The target is bacterial translation initiation factor IF-3.

Target sequence: MRINEEIRIREVRVTSAAGEQLGIMPTVEALRMAEDQHLDLVEVAPNARPPVCRIMDFGKFRYEQQKREKEAKKKQKTISIKEVKLRPNIDEHDFNVKLKNALRFVEEGNKVKVTIMFRGRELSHPELGRAVLDRVSERMGELVTIERGAKLEGKNMTMILSPKVQKPAKAQKPAKQQDKGGNDDAED

Starting minibinder sequence: VSREERREIIEIIIRIYFRAMRRAFRRLIRLLRSGRASREEIRRIIRRLERLYRAMERMVRRVMQ

Structure prediction before any mutation:
Amino acid sequence: MRINEEIRIREVRVTSAAGEQLGIMPTVEALRMAEDQHLDLVEVAPNARPPVCRIMDFGKFRYEQQKREKEAKKKQKTISIKEVKLRPNIDEHDFNVKLKNALRFVEEGNKVKVTIMFRGRELSHPELGRAVLDRVSERMGELVTIERGAKLEGKNMTMILSPKVQKPAKAQKPAKQQDKGGNDDAED
Amino acid sequence: VSREERREIIEIIIRIYFRAMRRAFRRLIRLLRSGRASREEIRRIIRRLERLYRAMERMVRRVMQ
Repeated sequence: MRINEEIRIREVRVTSAAGEQLGIMPTVEALRMAEDQHLDLVEVAPNARPPVCRIMDFGKFRYEQQKREKEAKKKQKTISIKEVKLRPNIDEHDFNVKLKNALRFVEEGNKVKVTIMFRGRELSHPELGRAVLDRVSERMGELVTIERGAKLEGKNMTMILSPKVQKPAKAQKPAKQQDKGGNDDAED
Repeated sequence: VSREERREIIEIIIRIYFRAMRRAFRRLIRLLRSGRASREEIRRIIRRLERLYRAMERMVRRVMQ
């Protein structure tokens, strides 16, 4: 985006800071108008004939633009890890509720942390928790890959599942590619 | 497992696979429109569509039984 003396064309269409059309004029006249207002002449449409310039505070414009881009990056979908918590003695109904939640997280493109919560003497039977984790991974089948296998950490046994079919929102796409089709370079 | 719970699980599975297949179809159409699609690139996408459909079928069958 060219401003002020960077604008080398002889004639421009000028818009005021308030958006009023000021008409077509020589670039030197437009530059003088901007200087008189302590503002900048900014080439906003270089491909128009004549090119369109706007009188504005370019420093403020750049600050506002950078602020919006920074906020958009913060709102940019990060890979989220969503947690589903189960007991080692979970019944079939509650298991299916947790499974549905895990499936919904995968549908949204999130990783799933599956956590078995042991209480008291249940820690003496970690195989029961491992069996529940195995059921979750089996039931989710080809929709996921195991990123991290079952691991007992204190009173919790955890496993991390990654979407295999659903494309993760962030980690898979270079910013320059606009192809939204299936991503065959997905993870093995 | 209740009939309603089974239906809800199947619905989620189908939506996941449908979105993946739709992406593959869009890629196929884009390749064809580019005029530069090789026969091998087209076959790769068609094979992926086949794999997605068969995987969906297997998962739905397992939920029903």

Nothing here was measured; every structure and every outcome is a prediction.

The first variant carried V1M, and it came out ahead of the starting design in the prediction. In the loop at the binder's N terminus, Val1 had rested against the target's Glu92. Met1 made a backbone hydrogen bond to that residue and also lay against the target's Asn96, although binder Leu52 lost its contact with target Val165. The longer side chain may have helped seat this end of the chain. This variant became the incumbent, the best design so far and the base for further mutations.

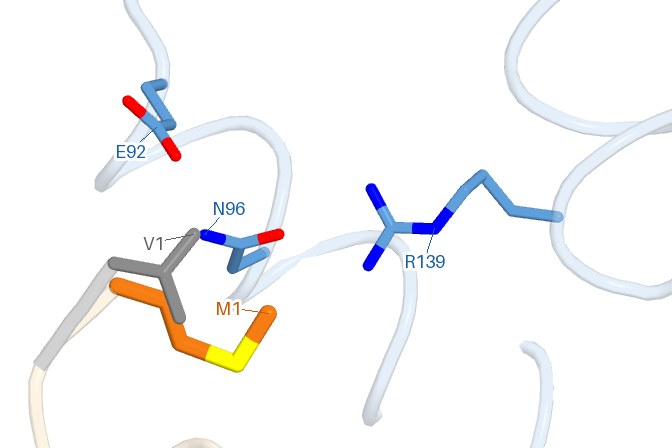
V1M beside target Glu92, Asn96 and Arg139, with the old side chain in gray, the new one in orange and target residues in blue. In every panel, a dashed line is a polar contact in that particular model; the text follows the consensus of the predictions, so the two can differ.

With I13Y/R27N/R58H, computed binding went down sharply. On binder helix 1, Ile13 had only grazed target Leu143, whereas the bulkier Tyr13 pressed against target Leu103 and Leu143 and hydrogen-bonded to the backbone of Arg139. The other mutations removed salt bridges, from binder Arg27 to target Asp185 and from Arg58, on helix 2, to target Glu142. The binder also moved, and its Met1, Ile9 and Ile12 lost contacts. Crowding by the tyrosine and the loss of charge pairs were both plausible causes, and the incumbent stayed.

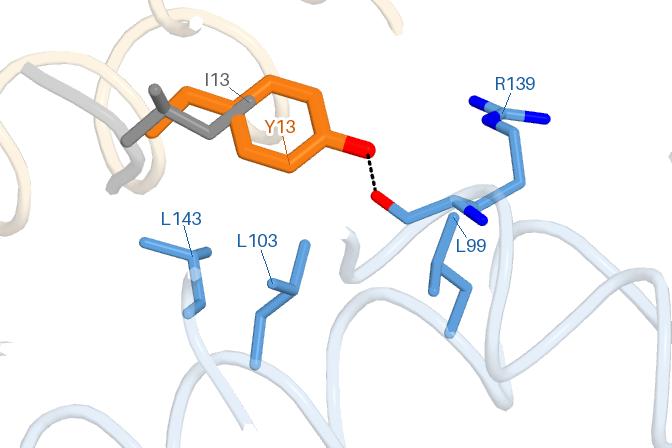
I13Y with target Leu99, Leu103, Arg139 and Leu143.

Predicted affinity was higher for E5D/M59H. On helix 1, Glu5 had hydrogen-bonded to target His93, while the shorter Asp5 formed a salt bridge with target Lys100, against which binder Ile9 now also packed. On helix 2, His59 kept the methionine's contacts with target Met140 and Leu143 and added a hydrogen bond to the backbone of Arg139, as a flat ring with polar nitrogens can. Either mutation could have supplied the gain, and both were carried forward.

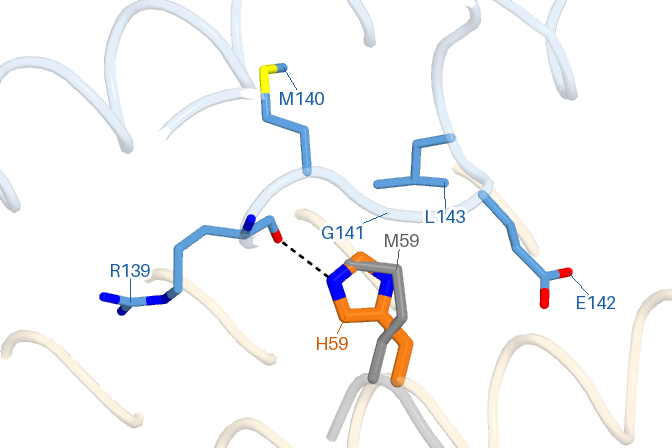
M59H beside the target stretch from Arg139 to Leu143.

The variant I12D/R15N was far less likely to bind, by the model. In the incumbent's helix 1, Ile12 lay against target Leu103, Arg104 and Glu107, and Arg15 formed a salt bridge with that glutamate. The variant could not be placed reliably on the target, so its contacts were unknown. Putting an acid beside a leucine and a glutamate while removing a favorable positive charge was probably costly, though the effects could not be separated. Neither mutation was kept.

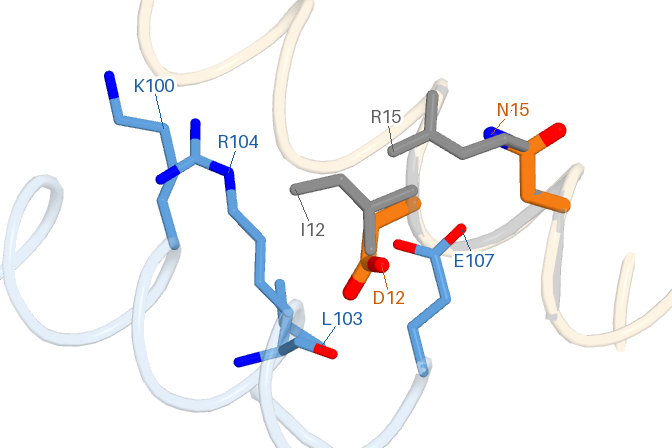
I12D/R15N laid onto the incumbent's pose, with target Lys100, Leu103, Arg104 and Glu107.

Next came A20L/R48K/L52G, which finished far behind in the prediction. Leu20 on helix 1 touched target Val165, as Ala20 had. On helix 2, Arg48 and Leu52 had brushed the same valine, and their replacements made no lasting contact. The binder settled differently, with its Ile13 gaining target Leu103 and Leu143 and its Ile9 losing Leu103. Extra bulk at position 20 may have displaced it, or glycine, which favors helices poorly, may have loosened helix 2. The incumbent was retained.

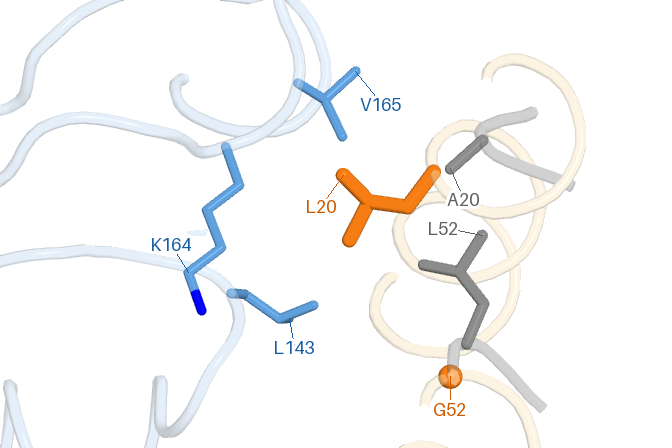
A20L and L52G near target Leu143, Lys164 and Val165.

Computed binding went up with I13V/R19K, both on helix 1. Val13 skimmed target Leu143 much as Ile13 had. The clearer difference was at binder position 19, where arginine had been only loosely in touch with target Glu107 and Gln166 in the incumbent, and lysine formed a salt bridge with Glu107. A better-placed positive charge was a reasonable explanation, but the lysine was not tested alone. Both mutations joined the incumbent.

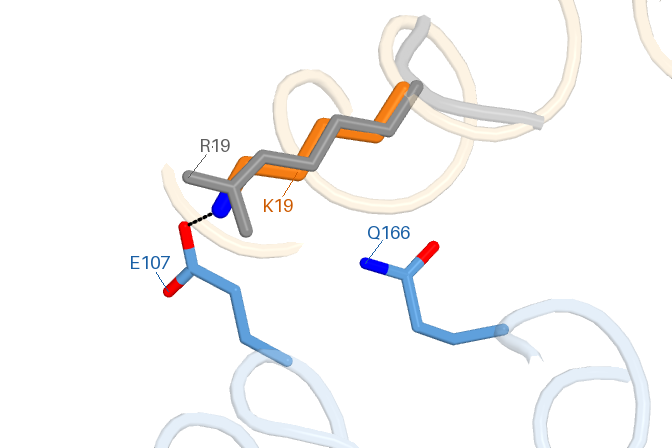
R19K with target Glu107 and Gln166.

For D5H/R58A, predicted affinity was lower. Binder His5 leaned on target His93 in place of the aspartate's salt bridge to Lys100, and Ala58 offered nothing to replace the arginine's bridge to target Glu142. Binder Ile9 also lost touch with Lys100, while Ile12 gained a contact with target Glu107. Giving up charge pairs on both helices probably outweighed the new packing, and the variant was set aside.

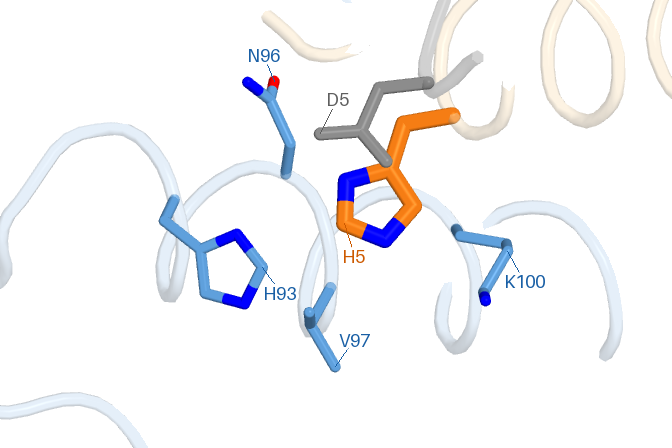
D5H among target His93, Asn96, Val97 and Lys100.

The single mutation L31E left computed binding essentially unchanged. Neither leucine nor glutamate at this helix 1 position had a persistent partner on the target, which may be why so large a chemical change was tolerated. A salt bridge appeared elsewhere, between binder Arg22 and target Asp188, without evident benefit. The incumbent kept Leu31.

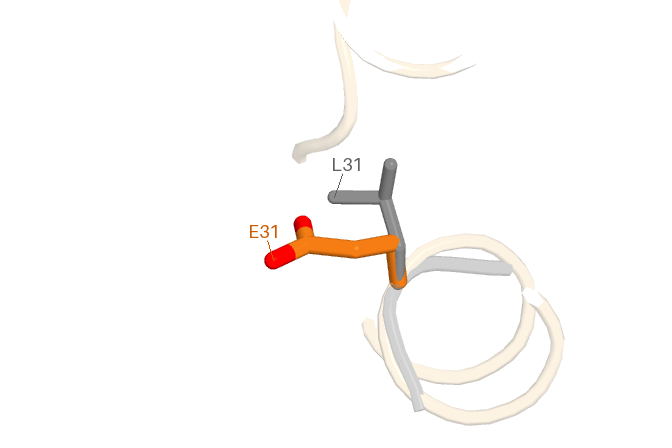
L31E, with the old binder laid onto the new pose and no target residue near enough to draw.

By the model, R23N/R27Q/R51E was more likely to bind. On helix 1, Arg23 had lightly touched target Gln166 and Lys167, and Asn23 gave that up. Gln27 just reached target Ala169, whereas the incumbent's Arg27 had no stable partner. Position 51, on helix 2, engaged the target in neither form. These contacts did not explain the gain. Shedding positive charge might suit a target rich in lysine around this region, but that remained conjecture. All three mutations were carried forward.

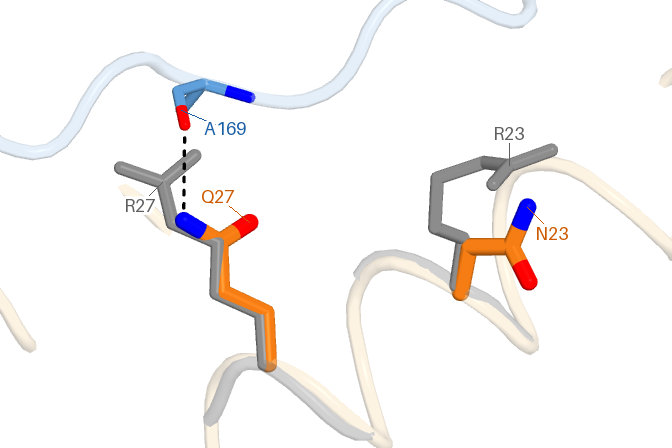
R23N and R27Q with target Ala169, the old binder laid onto the new pose.

I16V/E40D/R43K came out behind in the prediction. On helix 1, Val16 kept the isoleucine's contacts with target Glu107 and Leu143 and added Val165, and binder Ile12 gained Glu107. Positions 40 and 43 on helix 2 stayed out of the interface. The contacts gave no clear reason for the decline, although valine fills less space than isoleucine, and aspartate suits a helix less well than glutamate. The incumbent stood.

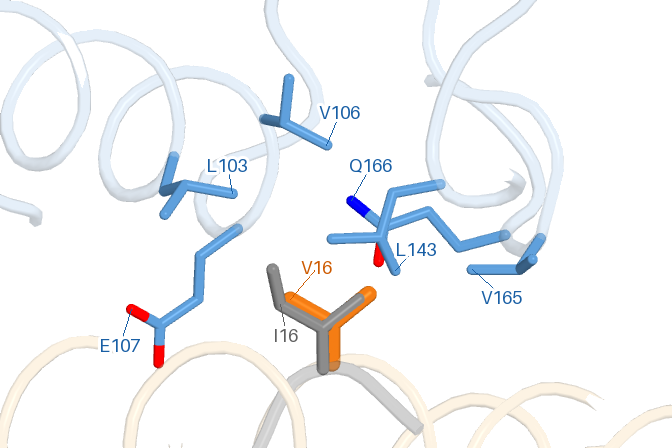
I16V with target Leu103, Val106, Glu107, Leu143, Val165 and Gln166.

When I9D was tried alone, predicted affinity was much lower. Ile9, on helix 1, had nestled against target Lys100 and Leu103, and with aspartate there no dependable binding arrangement emerged. An acid near a lysine can look attractive, but this site seemed to need a nonpolar group against the leucine and the lysine's hydrocarbon stem. Burying a carboxylate means stripping away its water, which is expensive. Ile9 was retained.

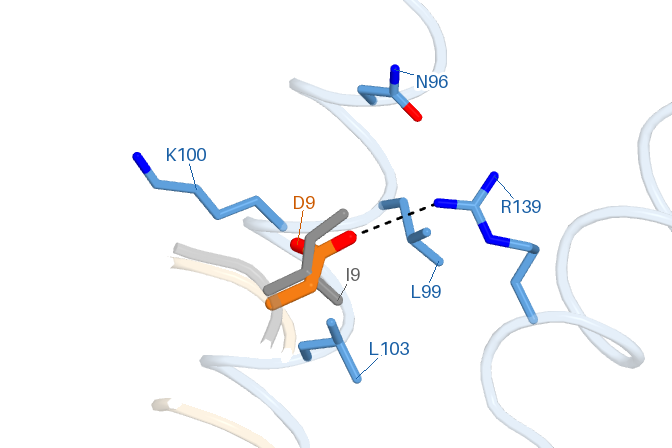
I9D with target Asn96, Leu99, Lys100, Leu103 and Arg139.

A20Q/Q27N sent computed binding down. Ala20 on helix 1 had sat against target Val165, whereas Gln20 only grazed Lys164 and Gln166, and binder Asn27 lost the faint contact with target Ala169. The binder shifted, parting its Ile9 from target Leu103 and its Tyr17 from Val165, while its Lys19 traded the salt bridge with target Glu107 for a hydrogen bond to that residue's backbone. Both larger residues tried at position 20 thus coincided with a displaced binder, suggesting limited room, though neither was tested alone. The mutations were dropped.

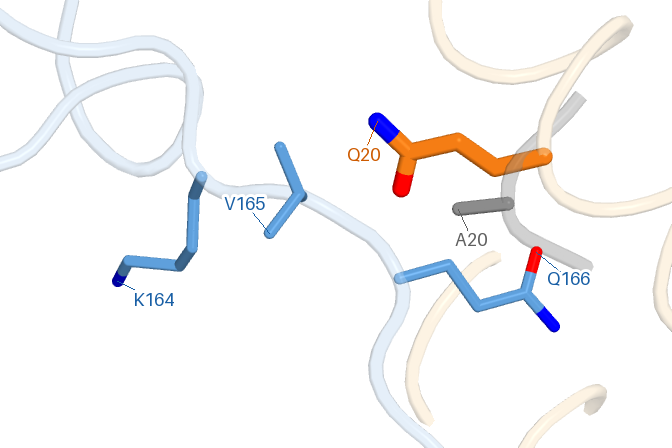
A20Q beside target Lys164, Val165 and Gln166.

The model rated E8H/R58V less likely to bind. His8 on helix 1 still lay against target Lys100 but lacked the glutamate's salt bridge, and Val58 on helix 2 lost the arginine's bridge to target Glu142. Histidine is mostly uncharged at neutral pH and valine is nonpolar, so weaker electrostatic attraction at either site could have been responsible. The incumbent did not change.

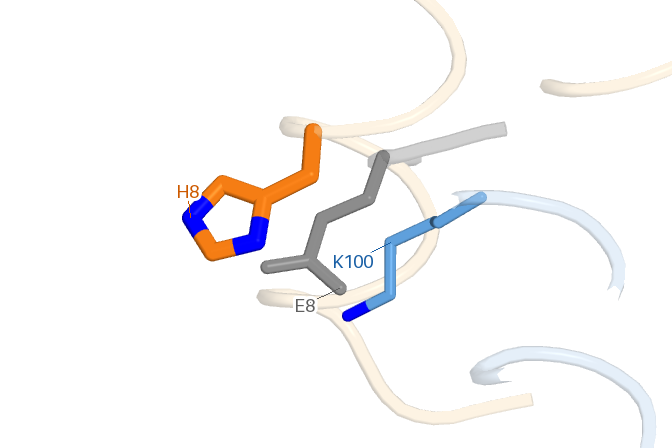
E8H next to target Lys100.

With Y17L/R58N, the design fell far behind in the prediction. Tyr17 on helix 1 had spanned target Leu143 and Val165, but Leu17 reached only Leu143, and binder Asn58 made no bridge to target Glu142. As the binder repositioned, its Val13 closed on Leu143, its Ile9 exchanged target Leu103 for Asn96, and its His59 let go of target Arg139 and Met140. The aromatic ring may have helped fix the orientation, although its share could not be separated from that of Arg58. Neither mutation was adopted.

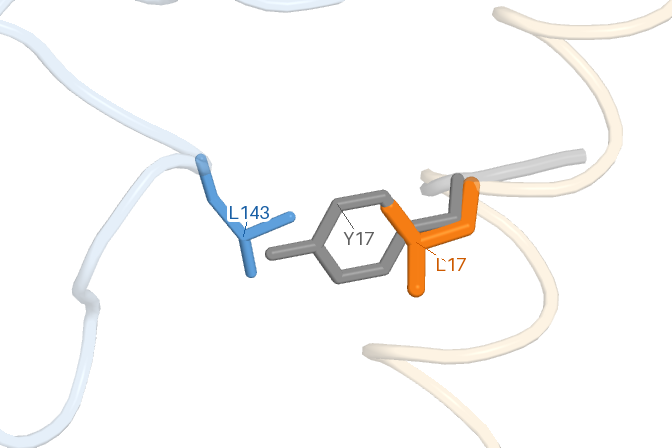
Y17L with target Leu143, the old binder laid onto the new pose.

Predicted affinity was lower for E8H/E40Y. The binder moved, and its His8 made only glancing contact with target Lys100, where Glu8 had both packed and formed a salt bridge. Position 40 on helix 2 had no regular target partner as either glutamate or tyrosine. Both variants containing E8H lost the same bridge and fared worse, which supported a role for Glu8 without isolating it. The incumbent remained.

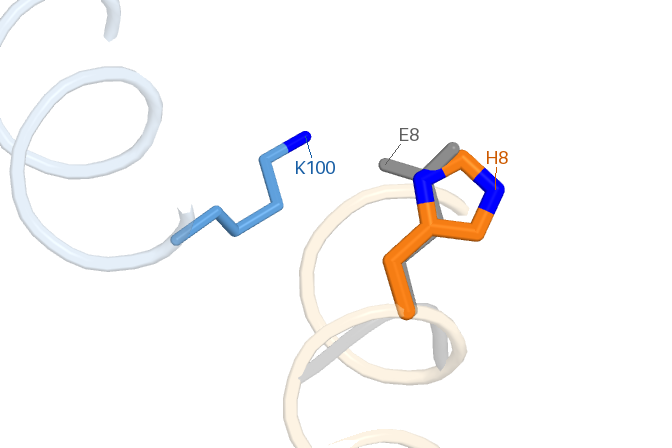
E8H and target Lys100, with the old binder laid onto the new pose.

That incumbent, V1M/E5D/I13V/R19K/R23N/R27Q/R51E/M59H, was the best design overall. It came out far ahead of the start in the prediction, with a confidently modelled interface.

Final sequence: MSREDRREIIEIVIRIYFKAMRNAFRQLIRLLRSGRASREEIRRIIRRLEELYRAMERHVRRVMQ

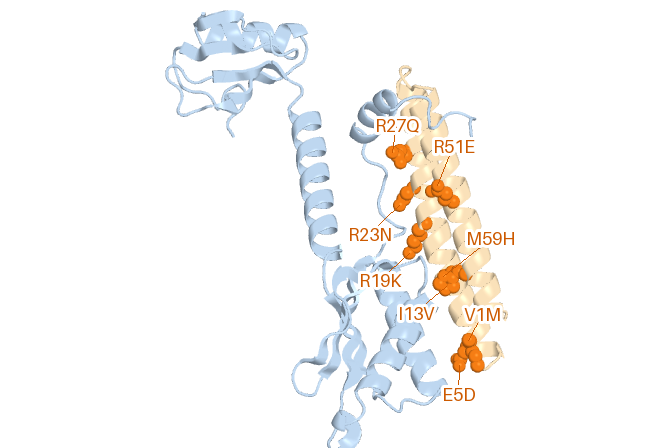
The final complex, with the target in pale blue, the binder in pale orange and side chains that differ from the start as orange spheres.

The predictions favored a binder whose helix 1 presented a nonpolar face, with Ile9 and Ile12 against target Lys100 and Leu103, and Ile16, an aromatic Tyr17 and a small Ala20 across target Leu143 and Val165. Complementary charges bordered that face: acidic binder residues at 5 and 8 for target Lys100, basic ones at 15 and 19 for target Glu107, and Arg58 for target Glu142. Binder Met1 hydrogen-bonded through the backbone to target Glu92, Leu52 met target Val165, and His59 combined packing against target Met140 and Leu143 with a hydrogen bond to the backbone of Arg139.

The clearest thing to avoid, by the model, was an acid at binder position 9. Variants with several mutations also argued, less directly, against an acid at 12, bulk at 13 or 20, smaller side chains at 16 or 17, glycine at 52, and removal of the bordering salt bridges.